Interface mutations in a minibinder against a bacterial XRE family transcriptional regulator

The target was a bacterial XRE family transcriptional regulator, possibly a single domain of it: MSDGSEVPRGTGNVFADLGDANADAKQLKAQLAVEIIATLDRQSLSVREAAELAHVDPADIQRIRKADLSRFTVDRLLHILAAAA

The starting design was a minibinder of 77 residues: EDIIFNFPNDMSEEEMKKQIKKQAKRLVEVIKKSNEKPEEIILKIYKKFKNEPEEQKKRFLYLLAIAMKLLKEEKLQ

In silico complex, binder last:
């Protein structure tokens, strides 16, 4: 009987943990998108020029302008911001 | 560790850029010494600063961007 007492500890609130991380990541992505666009606008870059500077497709610049961020990681948006600055 | 994200508002833009780069290099060292993934560290720091004024959050975003660029460049060495 003692050998069967290994109850998994995975009964914590996984959804709350994942929800917190996802919400913070979504907020960070949104803030990165705003700053990327502000940075590009200060430089008066066309969509094609911005895409070349950041080494992305022009469609990615348009997605960022529309806040269509589900395809982007935080890491990807940070690299775009670094290239734009 | 002691990454400084709140900079005085009266600092010149050139000095501000210099300090952001300095703190970004410190963040790179923190990331390299940690067992955590870089994005996990970034989100932990973001949680601490997400309620700061917009200007400070903007500076934090640039600091993160520079840190990730530096980290990537070191991997390519």
């Amino acid at each position: 009987m003692s050998d069967g007492s290994e109850v998994p500890r995975g009964t914590g609130n996984v959804f709350a943990d994942l929800g917190d991380a996802n919400a913070d990541a979504k907020q960070l992505k949104a803030q990165l998108a705003v700053e990327i666009i502000a940075t590009l606008d200060r430089q008066s870059l066309s969509v094609r020029e911005a895409a070349e500077l950041a080494h992305v497709d022009p469609a990615d610049i348009q997605r960022i302008r529309k806040a269509d961020l589900s395809r982007f990681t935080v890491d990807r948006l940070l690299h775009i911001l670094a290239a734009a600055a | 560790e002691d990454i400084i994200f709140n900079f005085p508002n009266d600092m010149s833009e050139e000095e501000m850029k210099k300090q952001i780069k300095k703190q970004a290099k410190r963040l790179v060292e923190v990331i390299k010494k940690s067992n955590e993934k870089p994005e996990e560290i970034i989100l932990k720091i973001y949680k601490k600063f997400k309620n700061e004024p917009e200007e400070q959050k903007k500076r934090f975003l640039y600091l993160l961007a520079i840190a990730m660029k530096l980290l990537k460049e070191e991997k390519l060495q």

Every structure and binding outcome described here was predicted by computation, and none was measured.

1. The first candidate carried E39I, E54D and K57Q. Binder Glu39 had rested on target Val74, while Glu54 and Lys57 only grazed target Gln31. Predicted affinity was essentially unchanged, so the starting design remained the incumbent. Ile39 kept the valine contact, Asp54 had no stable partner, and Gln57 formed a hydrogen bond to Gln31, without evident net benefit.

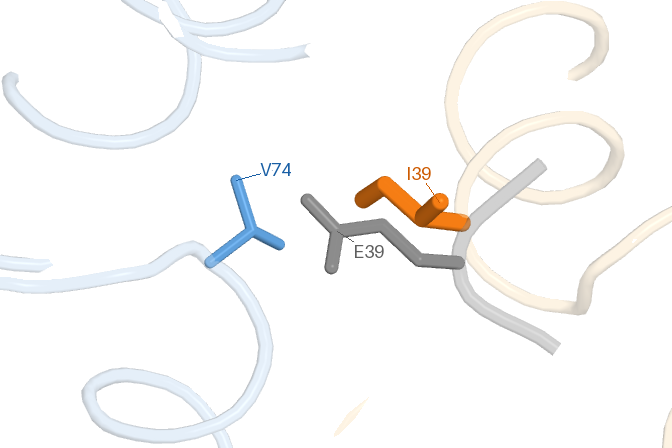
E39I beside target Val74, with the old side chain in gray, the new one in orange and the target in blue. Each close-up shows one of several predicted models, with close polar atoms joined by dashes; some don't hold up in repeat predictions, and the text doesn't count them.

2. I3D and Y46F came next. Binder Ile3 lay in a loop off the interface, whereas Tyr46, on helix 2, met target Asp24, Gln27, Leu28 and Gln31 and hydrogen-bonded to Gln31. The candidate ranked higher and became the incumbent. Phe46 retained Gln27 and Leu28, and binder Ile42 gained contact with target Leu78. The tyrosine hydroxyl thus seemed dispensable, although neither mutation could be credited alone.

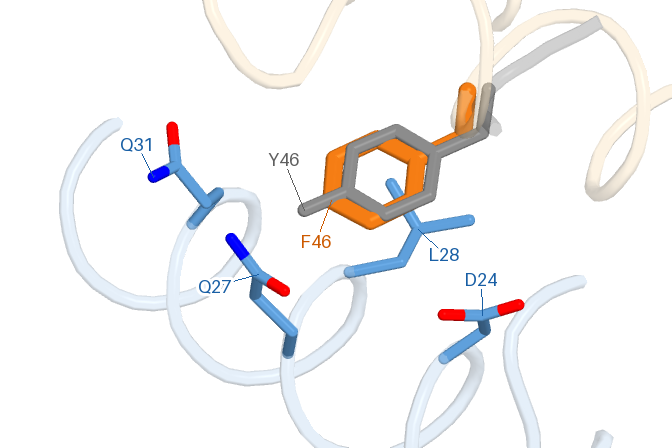
Y46F with target Asp24, Gln27, Leu28 and Gln31.

3. This candidate combined L43N, F46D and Y62K. Binder Leu43 had touched target Asp24 and Ala25, and Phe46 target Gln27 and Leu28. Tyr62 had hydrogen-bonded to target Glu35, Thr39 and Arg42 while lying against Leu81 and Ala85. Predicted affinity fell sharply, and the incumbent stood. No reliable binding arrangement emerged, plausibly because polar or charged groups had replaced packing surfaces on both binding helices.

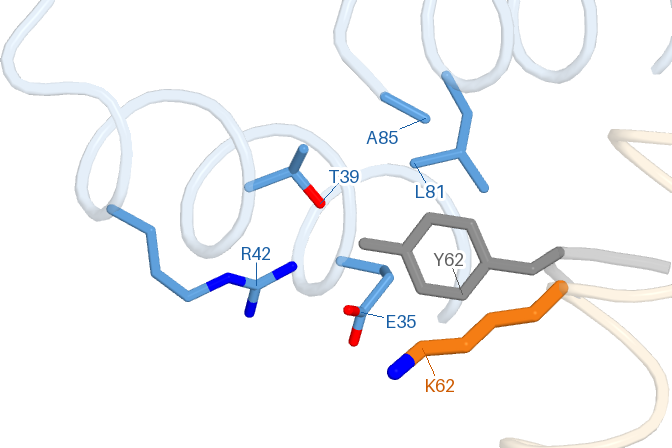
Y62K, overlaid on the earlier design's pose, with target Glu35, Thr39, Arg42 and Leu81.

4. E1S, K58R and Y62H were introduced together. Binder Glu1 had no lasting contact, Lys58 leaned on target Glu35 near the like-charged Arg42, and Tyr62 held the contacts just described. Predicted affinity rose, and all three mutations were carried forward. Arg58 stayed against Glu35, while His62 kept the Glu35 hydrogen bond and the packing with Glu35 and Leu81. The tyrosine's other contacts disappeared, as did that of binder Ile42 with target Leu78, so the contacts did not explain the gain.

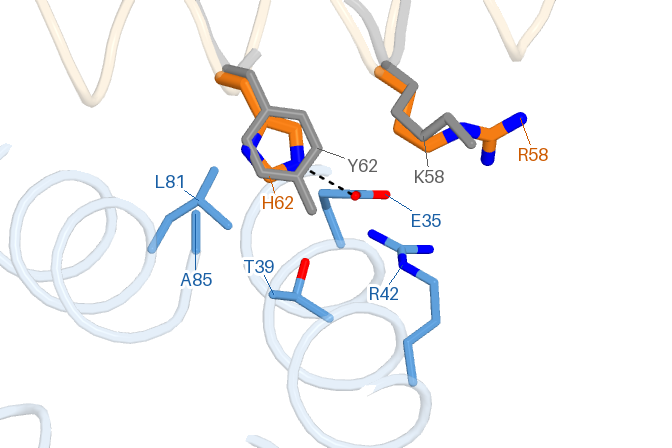
Y62H and K58R with target Glu35, Thr39, Arg42 and Leu81.

5. The next mutations were I42L, L64Q and A65D. Binder Ile42 had skimmed target Leu28, Val74 and Leu78, Leu64 had met Leu78, and Ala65 had nestled among target Leu78, Leu81 and Ala82. The candidate ranked far lower and was discarded. It could not be placed confidently on the target. Forcing a carboxylate into the alanine's nonpolar surroundings was a likely cause, perhaps aggravated by the polar Gln64.

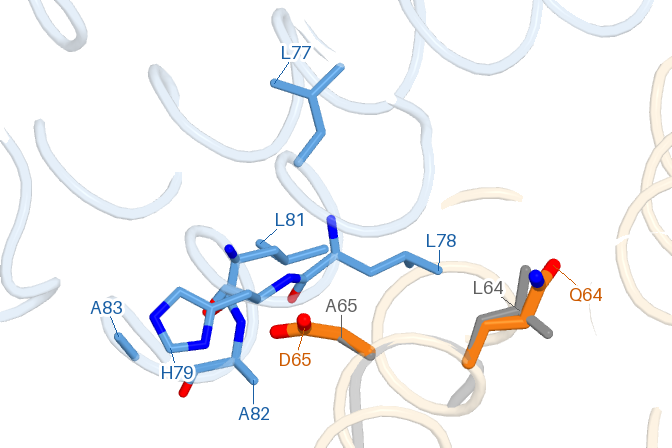
A65D and L64Q, overlaid on the earlier design's pose, with target Leu78, Leu81 and Ala82.

6. L43D, F46Y and A65S altered three contact positions. Binder Leu43 had touched target Ala25, Phe46 target Asp24, Gln27, Leu28 and Gln31, and Ala65 target Leu78, Leu81 and Ala82. Predicted affinity fell, leaving the incumbent in place. Asp43 made no stable contact, Tyr46 bonded to Gln31 but packed only with Asp24 and Leu28, and Ser65 kept the alanine's neighbours. Added polarity at these packing sites probably carried a cost.

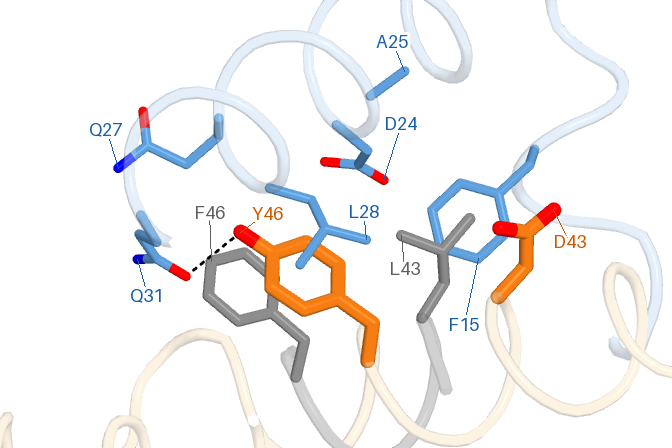
F46Y and L43D with target Asp24, Ala25, Leu28 and Gln31.

7. Another candidate bore L43M, K47H and K72P. Binder Leu43 had contacted target Ala25, Lys47 had rested on target Asp24, and Lys72 had formed a salt bridge with target Asp75. It ranked lower and was not retained. The binder shifted: Met43 reached target Phe15, Leu18, Asp24 and Leu28, His47 hydrogen-bonded to Asp24, and Pro72 had no partner. Binder Glu39 met target Val14 and Phe15 but also approached Asp17. That repulsion and the missing salt bridge may have outweighed the new packing.

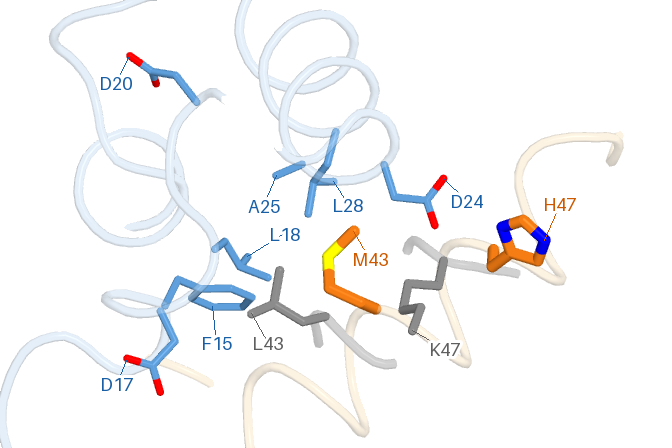
L43M and K47H with target Phe15, Leu18, Asp24, Ala25 and Leu28.

8. D10G, K57R and R59P followed. Of the binder residues replaced, only Lys57 reached the target, brushing its Gln31. The candidate ranked higher and took over as incumbent. Arg57 packed against Gln31 and hydrogen-bonded to it, while Gly10 and Pro59 stayed off the interface. Binder Lys50 gained contact with target Gln27 and a backbone hydrogen bond to Gln31, and Leu43 added target Asp24, although Leu64 loosened from target Leu78. Closer engagement of Gln31 was a plausible explanation, but the proline might also have adjusted helix 3.

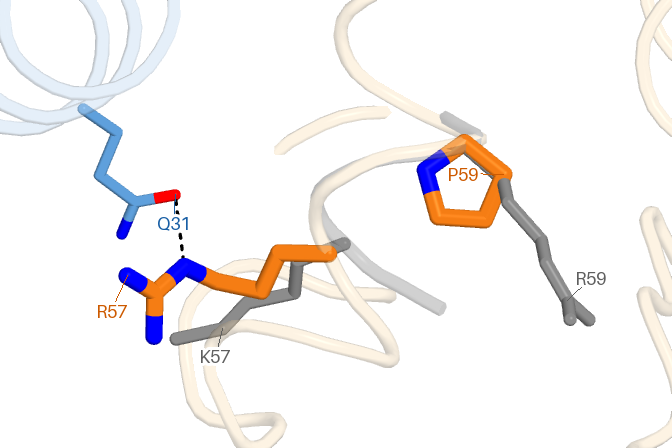
K57R and R59P with target Gln31.

9. N35P and K47S changed a binder loop residue without target contacts and the lysine lying against target Asp24. Predicted affinity held level, and neither mutation was kept. Pro35 remained off the interface and Ser47 scarcely reached Asp24, suggesting that the lysine's contact contributed little.

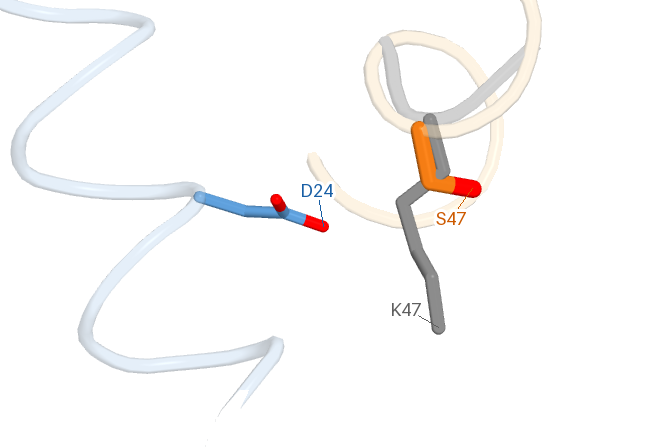
K47S with target Asp24.

10. I45V and L70I replaced residues on binder helices 2 and 3 that had no persistent target contact. The candidate ranked alongside the incumbent, which was retained. Neither new side chain engaged the target, and the fold apparently tolerated these conservative exchanges.

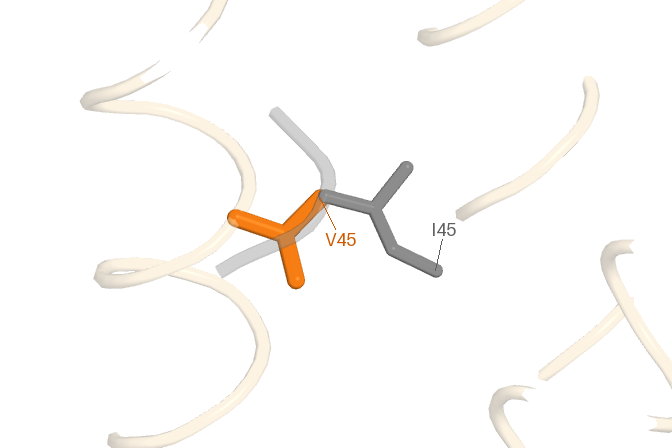
I45V, with no target residue near enough to be drawn.

11. K47N was paired with H62I. Binder Lys47 had touched target Asp24, and His62 had hydrogen-bonded to target Glu35 while packing with it and Leu81. Predicted affinity fell, and the pair was dropped. Asn47 only grazed Asp24, and Ile62 met target Leu81 and Ala85 but not Glu35. Binder Met68 gained target Leu78, while Leu43 lost target Ala25. Since a weakened contact at position 47 had been tolerated in candidate 9, losing Glu35 was the likelier cause.

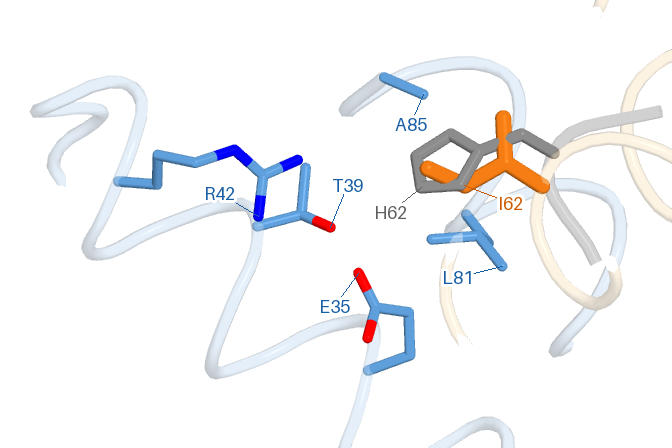
H62I with target Glu35, Leu81 and Ala85.

12. K50D and L61F were then applied. Binder Lys50 had made a salt bridge with target Asp24 besides its contacts with Gln27 and Gln31, and Leu61 had lain against target Gln31, Leu32 and Glu35. The candidate ranked far below the incumbent. Asp50 barely reached the two glutamines, and binder Arg57 lost its packing with Gln31, although Phe61 added target Leu28 to the leucine's contacts. The charge reversal probably hurt by removing the salt bridge, and the larger ring may have crowded the site.

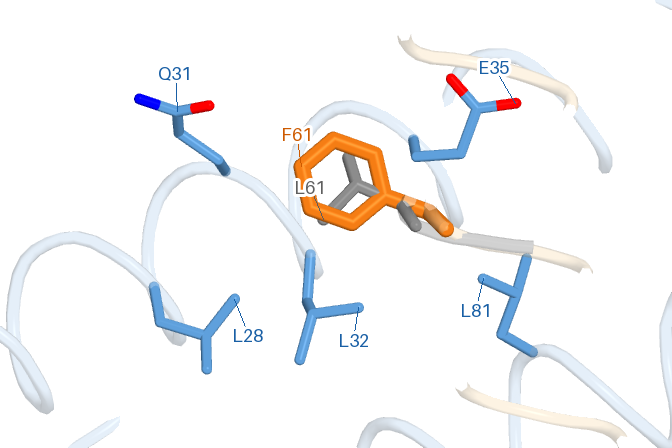
L61F with target Leu28, Gln31, Leu32 and Glu35.

13. H62M and K69W replaced the binder histidine that engaged target Glu35 and Leu81 and a lysine resting on target Ala82. Predicted affinity fell, so the incumbent remained. Trp69 touched target His79 as well as Ala82, while Met62 met Leu81 and Ala85 and left Glu35. As with isoleucine, nonpolar packing at position 62 seemed a poor substitute for the hydrogen bond, though the tryptophan could have contributed.

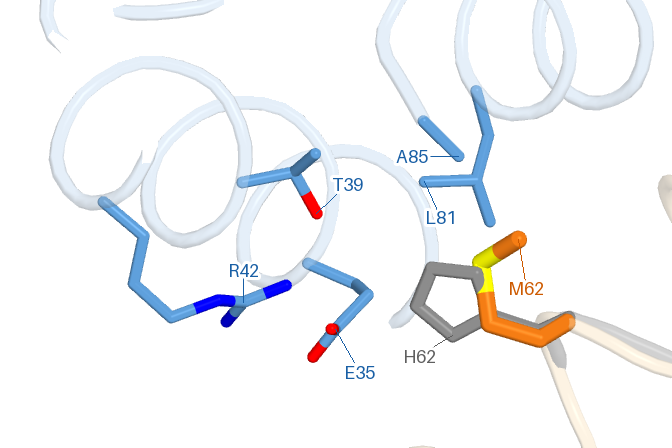
H62M with target Glu35, Leu81 and Ala85.

14. K47S returned with K75Q and L76A. Binder Lys47 had contacted target Asp24, whereas Lys75 and Leu76 lay outside the interface. The ranking hardly moved, and the incumbent was kept. Ser47 again only brushed Asp24, and the other two positions still had no partner, suggesting that the binder's C-terminal end mattered little.

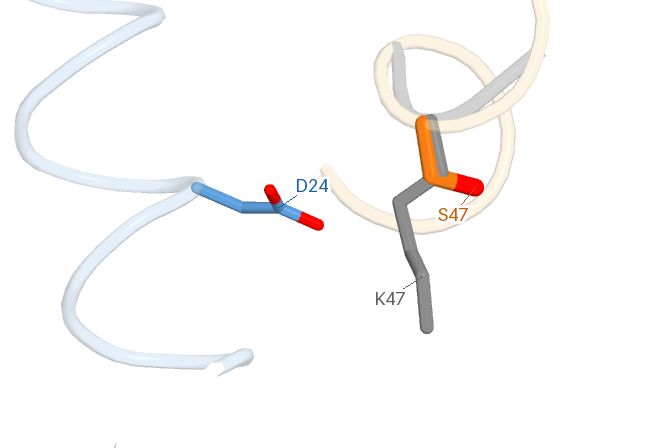
K47S beside target Asp24.

15. L43I, F46V and L64V introduced beta-branched side chains. Binder Leu43 had covered target Asp24 and Ala25, Phe46 had spanned target Asp24, Gln27, Leu28 and Gln31, and Leu64 had lightly touched target Leu78. Predicted affinity fell steeply, and the set was rejected. No dependable complex was obtained. Valine presumably could not fill the ring's space, and beta-branching may also have destabilised the helices.

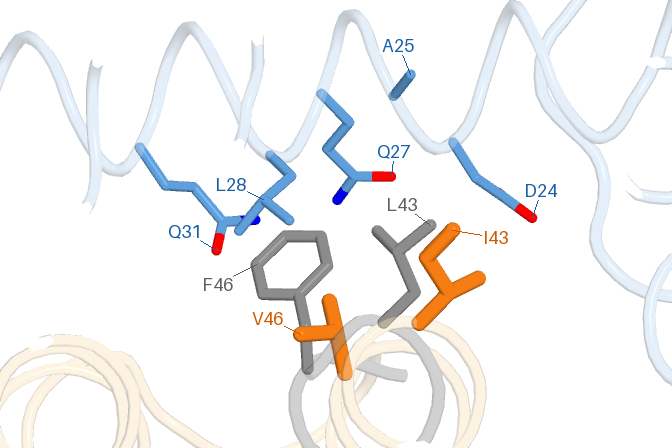
F46V and L43I with target Asp24, Ala25, Gln27, Leu28 and Gln31.

16. V30I, on binder helix 1, was combined with K47S and L76A. Among the old residues, only Lys47 had a steady partner, target Asp24. Predicted affinity stayed about the same, and the incumbent was unchanged. Ile30 and Ala76 made no stable contact and Ser47 only a marginal one, again implying that Lys47 was dispensable.

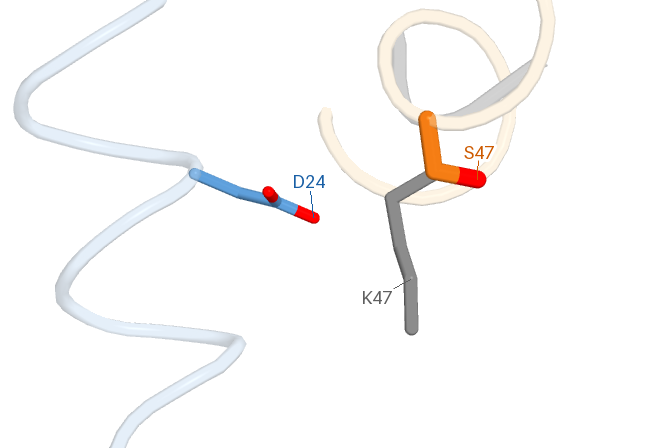
The K47S site and target Asp24.

17. R57Y, R58H and L61Y placed rings along helix 3. Binder Arg57 had hydrogen-bonded to target Gln31, Arg58 had formed a salt bridge with target Glu35, and Leu61 had touched both of these and target Leu32. The candidate ranked much lower and was set aside. Tyr57 hardly reached Gln31, His58 hydrogen-bonded to Glu35, Tyr61 added target Leu28, and His62 gained target Thr39. Binder Phe46 and Lys50 both lost Gln31, and Lys50 also lost target Gln27. The losses around Gln31 and of the salt bridge probably outweighed the additions.

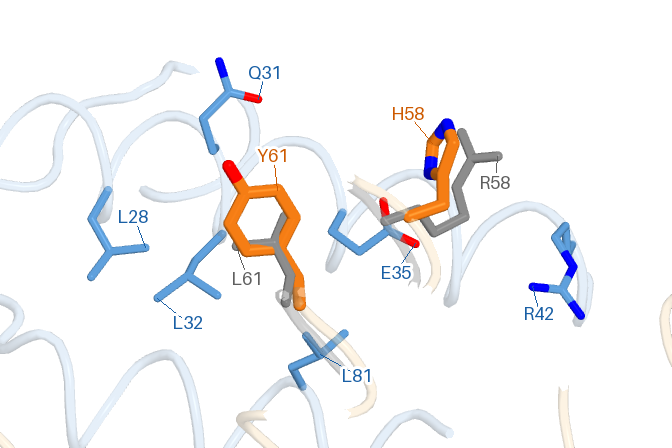
L61Y and R58H with target Leu28, Gln31, Leu32, Glu35 and Arg42.

18. F46Y, R57K and H62R were made together. Binder Phe46 had covered target Asp24, Gln27, Leu28 and Gln31, while Arg57 had bonded to Gln31 and His62 to target Glu35. Predicted affinity fell far below the incumbent's. Tyr46 kept the packing and added hydrogen bonds to both glutamines, but Lys57 and Arg62 made only glancing contacts. Binder Leu43 and Lys47 also lost Asp24. The new bonds apparently could not offset these losses, and a positive side chain at position 62 did not suffice to engage Glu35.

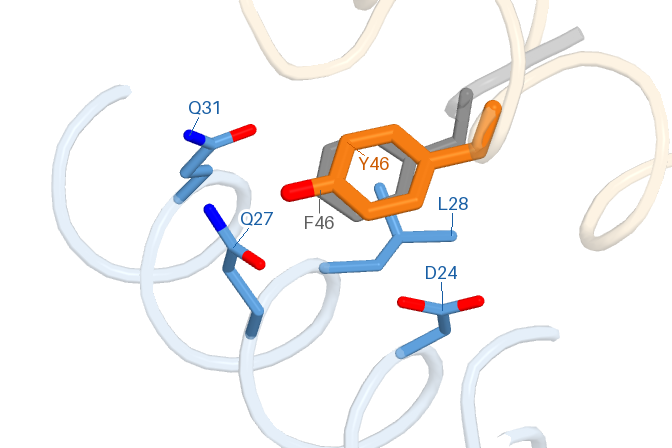
F46Y with target Asp24, Gln27, Leu28 and Gln31.

19. F46W, R57K and H62K replaced the same binder residues, which had engaged the target helix from Asp24 to Glu35. This candidate also ranked far lower and was not adopted. Trp46 preserved the packing and bonded to the backbone of Asp24, but Lys57 scarcely met target Gln31, and binder Lys50 lost its backbone bond there. Lys62 left Glu35 and lay near the like-charged target Arg42. These changes probably outweighed new packing with target Val74 and Leu78.

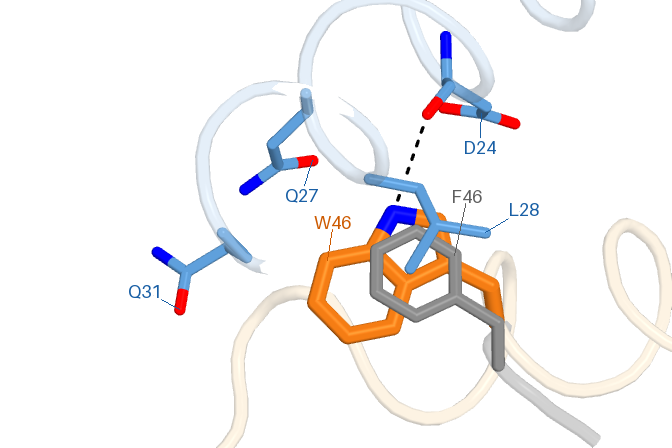
F46W with target Asp24, Gln27, Leu28 and Gln31.

The best design overall was candidate 8, which carried E1S, I3D, D10G, Y46F, K57R, K58R, R59P and Y62H. It ranked far higher than the starting design, and its interface was predicted with confidence.

Its sequence was: SDDIFNFPNGMSEEEMKKQIKKQAKRLVEVIKKSNEKPEEIILKIFKKFKNEPEEQRRPFLHLLAIAMKLLKEEKLQ

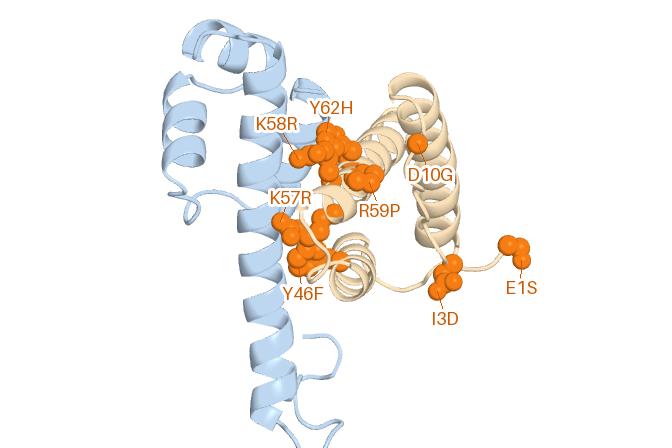
The final complex, with the target in pale blue, the binder in pale orange and side chains differing from the start as orange spheres.

Taken together, the predictions favoured a binder that combined nonpolar packing with well-placed polar partners for target Asp24, Gln31 and Glu35. Because mutations came in groups, each positional preference remained an inference. On binder helix 2, the favoured residues were Leu43 against target Asp24 and Ala25, and Phe46 across Leu28 and its neighbours. On helix 3, they were an aliphatic Leu61 against target Leu32 and a small Ala65 among target Leu78, Leu81 and Ala82. Around this core, the predictions favoured binder Lys50 opposite Asp24, Arg57 bonded to Gln31, Arg58 and His62 engaging Glu35, and Lys72 paired with target Asp75.

Binder position 47 accepted serine, and several positions off the interface tolerated change. The mutations to avoid, judged by the candidates in which predicted affinity fell, were acidic residues at binder positions 43, 46, 50 or 65, a small side chain at 46, aromatic rings at 61, and replacements at 62 that gave up the hydrogen bond to Glu35, whether nonpolar or positively charged.